Student: The target is cytosine deaminase: MAILSDMDAFGVRVAYQQAKKSYDEGGIPIGSCIVHTTSRGVEVLGQGHNSRVQKSSATLHGEISALEDAGRLKAEVYRGATIYTTLSPCIMCTGAILLYKIPRVVIAENRNFVGGEELLRKNGVEVVVLDDDQCKELMGRFIKERPNIWYEDIGENVPNA

The starting minibinder is: GLSEDEKRKKDFMEKYKELQAAIREFLEKNVERVGTPEGKEEVKKEFQKLLEEFAKKLEPEAREKFIKNMEIYEDALMDNIEYVYEKIKEAQ

Here is the predicted structure of the unmutated complex.
Amino acid sequence: MAILSDMDAFGVRVAYQQAKKSYDEGGIPIGSCIVHTTSRGVEVLGQGHNSRVQKSSATLHGEISALEDAGRLKAEVYRGATIYTTLSPCIMCTGAILLYKIPRVVIAENRNFVGGEELLRKNGVEVVVLDDDQCKELMGRFIKERPNIWYEDIGENVPNA
Amino acid sequence: GLSEDEKRKKDFMEKYKELQAAIREFLEKNVERVGTPEGKEEVKKEFQKLLEEFAKKLEPEAREKFIKNMEIYEDALMDNIEYVYEKIKEAQ
């Protein structure tokens, strides 16, 4: 793993920190953050992790948690933002990204799950997949350790092992 | 032709690019030091000083935003350097 030194690497590391925090709490290790770049600087508008376990929530995936943390924003703010997430966004989170017209999504990895990437691209969202080893390893570990919780989060049953 | 806002953004991003290069060099030189709790703490403090010195170069509004993000950035990068250290040790 290379030491991170650019904007997208920064955003993914912030998202990973949220994923790691969730894992350490016994939750699903999917993290996200929303970063806004202006002439006045770079700002993390919000960050969060999947909180299905922590908050008994059907909807608080990483991306939704980051949007909640960012709070109530005017439309033009979202249009200057990039969302960073450790795993490919599910269809629910894809809908949220499209609703607010967030123009750019950076996905750390999509080996463990592929969600709405094609729908995002079809609707003009720039989608970058980094294939990050650290994020793949953490999510893969969780799926092995707690498959029931993971498949529940995507509306599925654990495949017959 | 750039507007004043576009010129400010470009100038900030150039400075940020310089910071990112300095961070890369710092972490590459110090990765093996995080193998002990004492080394990890020393690297963290030195990295924080590097970030604080960079903040002094920024215009006031950009400096304020950078300082707000600094702990987030520090924590994320320190976890990354520990991961890199672990992979190096696994390869040995």

Tutor: Every structure and outcome here is a computer prediction, with nothing measured in a lab.

Student: The first candidate is D75N, in binder helix 3, where the aspartate only grazes target Q17. What happens?

Tutor: Predicted affinity is essentially unchanged, so the start remains the incumbent, our best design so far. The asparagine makes a backbone hydrogen bond with target Q17, and the negative charge seems dispensable.

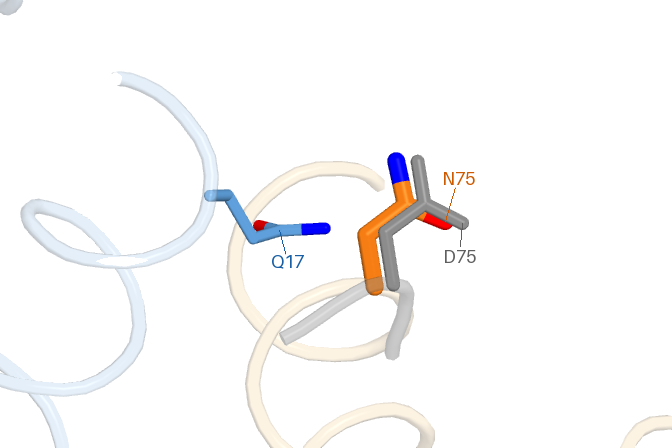
D75N beside target Q17, with the old side chain gray, the new one orange and target residues blue. Here and below, any dashes link polar atoms that lie close in one sampled model; the text goes by what most predictions agree on, which may be fewer bonds.

Student: Binder E61, in the same helix, forms a salt bridge with target R40. What about E61D?

Tutor: The swap is predicted to be tolerated, without displacing the incumbent. Aspartate is one carbon shorter but still pairs with the arginine, which probably explains the tie.

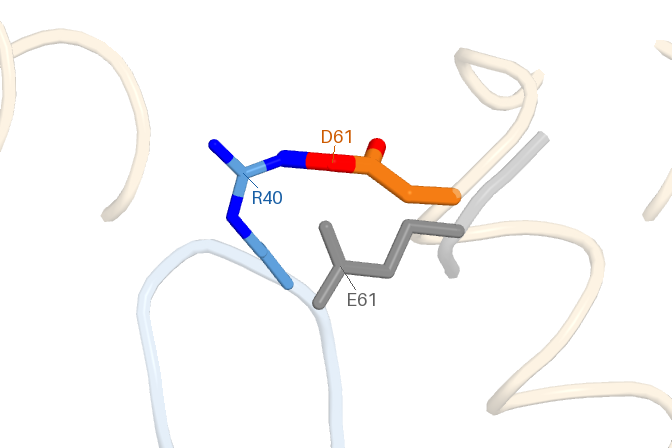
E61D next to target R40.

Student: In binder helix 1, M13 rests against target M7. How does M13F fare?

Tutor: It is a poorer predicted binder and is dropped. No reliable pose emerges, so its contacts are unknown. Perhaps a rigid ring fits badly where flexible methionine can adapt.

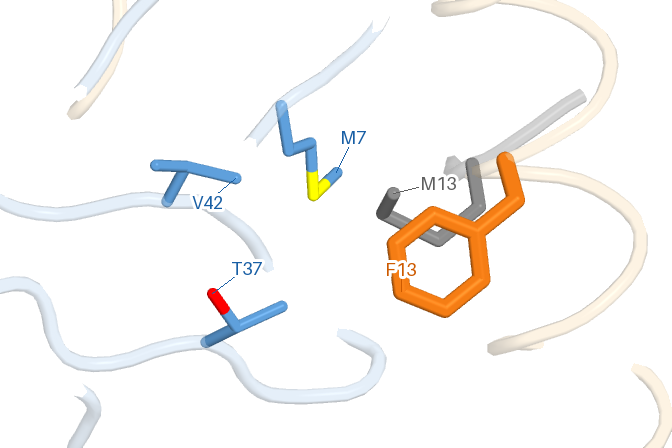
M13F with target M7, T37 and V42.

Student: Further along that helix, L27 touches I3 in the target's N-terminal loop. What does L27H do?

Tutor: It is expected to reduce affinity, so we keep the start. This candidate cannot be placed with confidence either. A more polar side chain may be a poor partner for isoleucine, but that is conjecture.

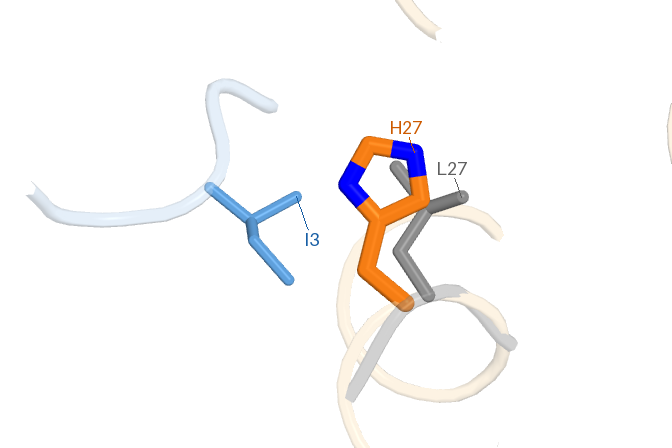
L27H laid onto the earlier design's pose, near target I3.

Student: Binder Q20, also in helix 1, lies against target S5 and D6 and hydrogen bonds to the latter's backbone. And Q20F?

Tutor: Predicted affinity increases greatly, making this the incumbent. The ring gives up the hydrogen bond but keeps both neighbors and reaches target L4, M7 and F10. It likely fills a hydrophobic patch that glutamine leaves uncovered. Elsewhere, binder F12 spreads onto target T37, T38 and S39, while binder M13 leaves target M7.

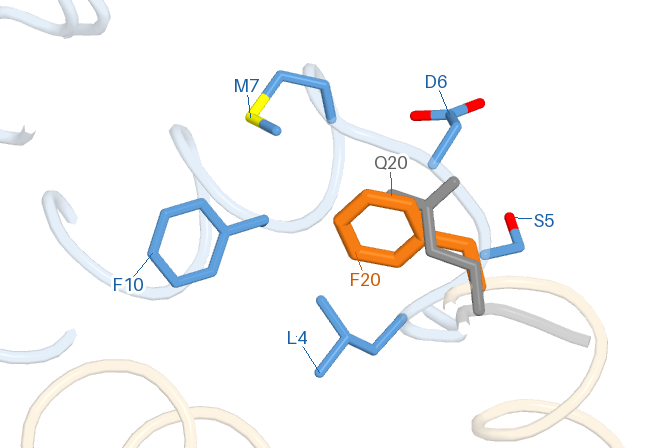
Q20F among target L4, S5, D6, M7 and F10.

Student: With Q20F in place, L77 in binder helix 3 contacts target L4. What comes of L77Y?

Tutor: It is predicted to destabilize the complex and is set aside. Tyrosine still touches target L4, but binder F12 loses target T37 and T38 as other contacts form. The larger, more polar side chain may shift how the binder sits.

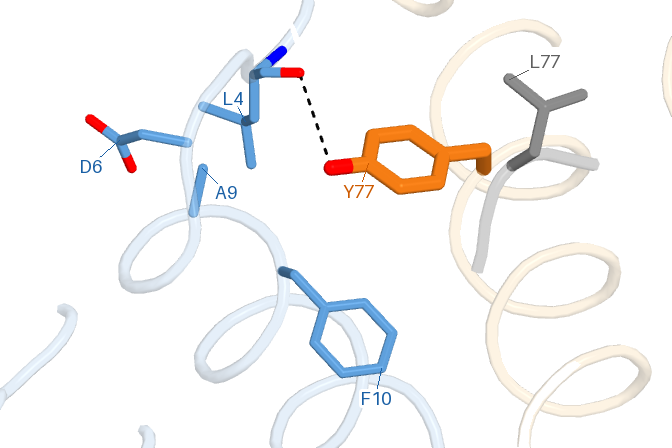
L77Y with target L4, D6, A9 and F10.

Student: And L77R, replacing that same leucine beside target L4?

Tutor: Predicted affinity decreases sharply, so leucine stays. Arginine hydrogen bonds to the backbone of target L4, but binder I23 loses that residue, and binder I72 loses target F10 and V44. Both swaps suggest a snug, oily site, where a charge would be especially costly to bury.

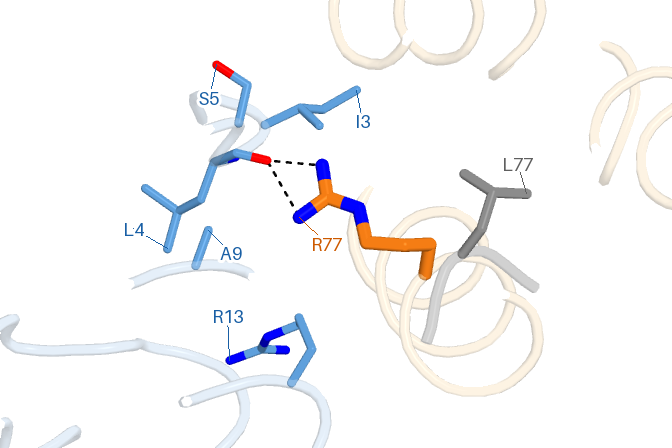
L77R with target I3, L4, S5, A9 and R13.

Student: Next door, binder A76 touches target F10. How about A76L?

Tutor: That swap is predicted to be damaging, and the incumbent stands. Leucine reaches target L4, F10, R13, V14 and Q17, yet binder D5 and F12 lose contacts along target T37 to S39. Extra bulk may wedge the partners apart, so touching more residues locally need not help.

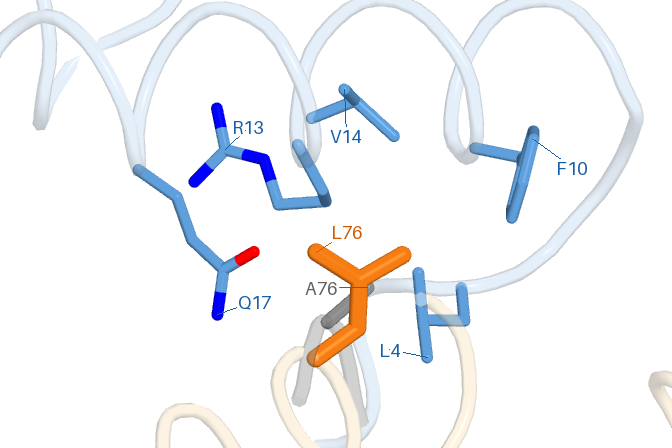
A76L among target L4, F10, R13, V14 and Q17.

Student: D79, in binder helix 3, hydrogen bonds to target Q17. What happens with D79G?

Tutor: It is expected to enhance affinity and joins Q20F in the incumbent. Glycine hardly reaches target Q17, while binder A76 regains contact with target R13. Glycine usually costs helix stability, but removing this side chain may let the helices settle together, or avoid stripping water from a charge.

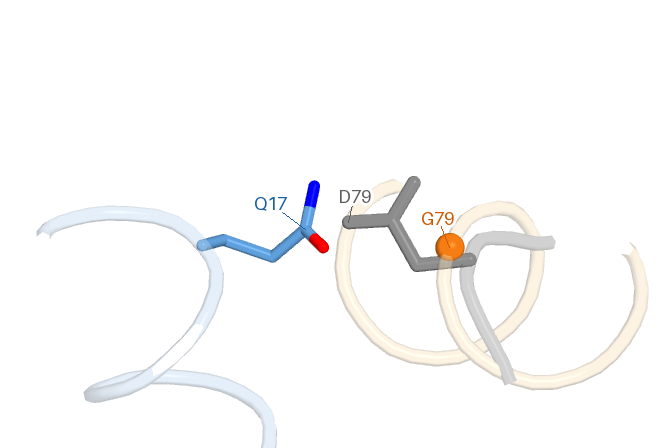
D79G beside target Q17.

Student: Back in binder helix 1, K9 lies along target T38 and S39. What does K9F give?

Tutor: Predicted affinity holds level, so lysine stays. The ring adds target T37, but this exposed-looking stretch of small polar residues probably offers it little to bury.

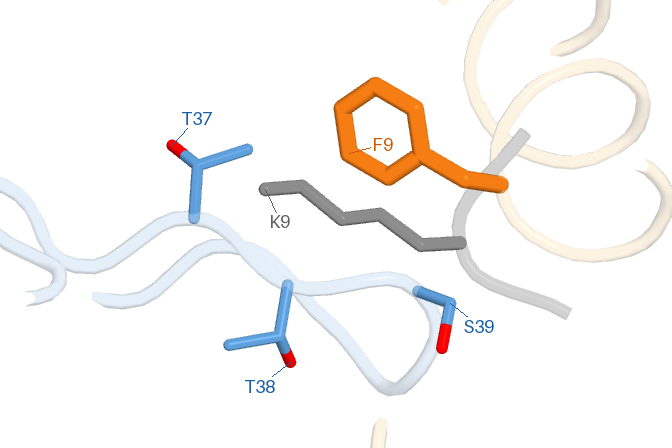
K9F with target T37, T38 and S39.

Student: One turn along, binder F12 touches target T37, T38, S39, G41 and V42. And F12L?

Tutor: This is a better predicted binder, and the incumbent becomes Q20F+D79G+F12L. Leucine touches only target G41, while binder M13 picks up target T37. The contacts alone do not explain the gain, though a smaller side chain might sit more comfortably against this turn between target strands.

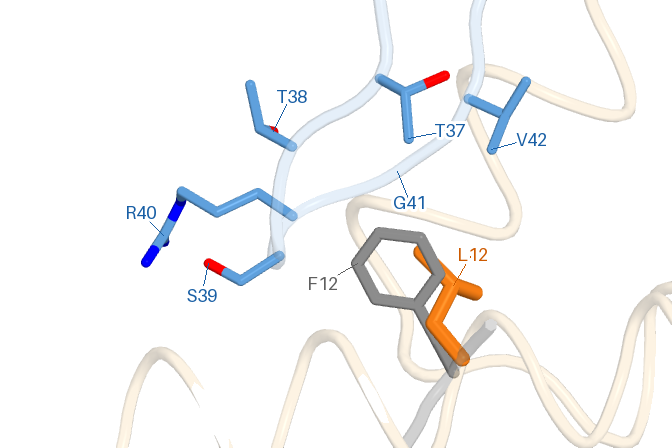
F12L with target T37, T38, S39, R40, G41 and V42.

Student: A62, in binder helix 3, shares a backbone-to-backbone hydrogen bond with target R40. What about A62Y?

Tutor: The predicted effect is neutral, and alanine is retained. Tyrosine hydrogen bonds to target T38 and lies against R40, G41 and V42, and binder E59 gains a salt bridge to target R40. However, binder K9 and M13 lose target T38 and T37 respectively, so the changes may cancel.

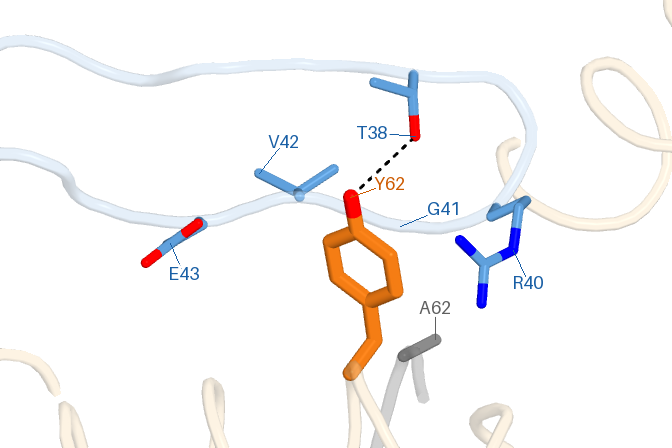
A62Y with target T38, R40, G41, V42 and E43.

Student: Binder K9 still touches target T38 and S39. How does K9F fare with leucine at position 12?

Tutor: Again predicted affinity hardly moves, and the incumbent is unchanged. The ring adds target T37 as before, which suggests that this contact is worth little with either neighbor.

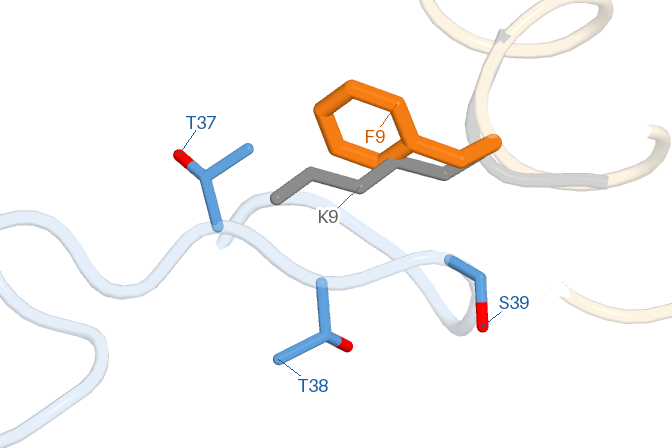
K9F in the F12L background, with target T37, T38 and S39.

Student: In binder helix 3, Y73 sits against target F10 and V44. What does Y73K do?

Tutor: It is predicted to be tolerated but is not carried forward. Lysine keeps target F10 and loses V44, and its carbon chain may partly stand in for the ring. Binder N80 gains a hydrogen bond to the backbone of target L4, while binder K68 loses its salt bridge to target E43.

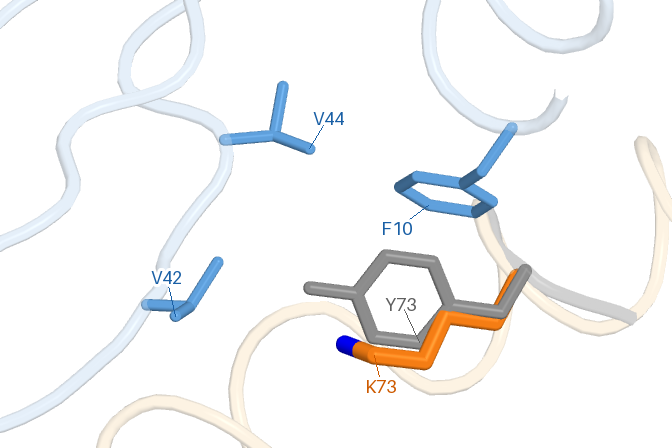
Y73K with target F10, V42 and V44.

Student: Binder D75 now rests on target Q17 and hydrogen bonds to it. What does D75N do in this setting?

Tutor: It is an equivalent predicted binder, so aspartate stays. Asparagine only brushes target Q17, suggesting that the hydrogen bond contributes little.

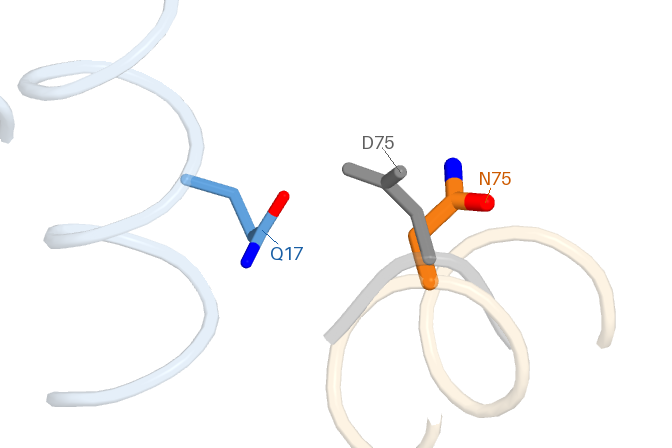
D75N in the Q20F+D79G+F12L background, beside target Q17.

Student: Which design is best overall?

Tutor: Q20F+D79G+F12L, a far better predicted binder than the start, with a confidently modelled interface: GLSEDEKRKKDLMEKYKELFAAIREFLEKNVERVGTPEGKEEVKKEFQKLLEEFAKKLEPEAREKFIKNMEIYEDALMGNIEYVYEKIKEAQ

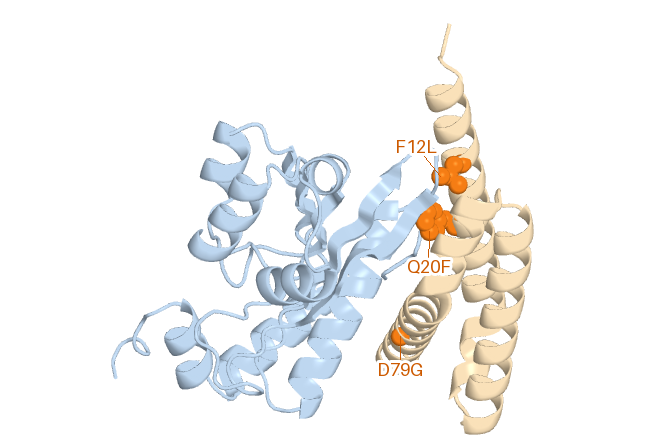
The whole final complex, with the target pale blue, the binder pale orange and the swaps Q20F+D79G+F12L as orange spheres.

Student: So what does this target want from a binder?

Tutor: The predictions favor hydrophobic cover for target L4, M7 and F10, chiefly from phenylalanine at binder position 20 and leucine at 77. They favor small residues facing the target helix that carries R13, V14 and Q17, with alanine at binder position 76 and glycine at 79. Beside target G41, they prefer leucine to phenylalanine at binder position 12.

Around this core, binder E61, K68 and K87 form modelled salt bridges with target R40, E43 and E137 respectively, and either acidic residue serves at 61. Binder positions 9, 62, 73 and 75 accept the alternatives tried, with no predicted gain. The swaps to avoid, by these predictions, are tyrosine and especially arginine at binder position 77, leucine at 76, phenylalanine for the methionine at 13, and histidine for the leucine at 27.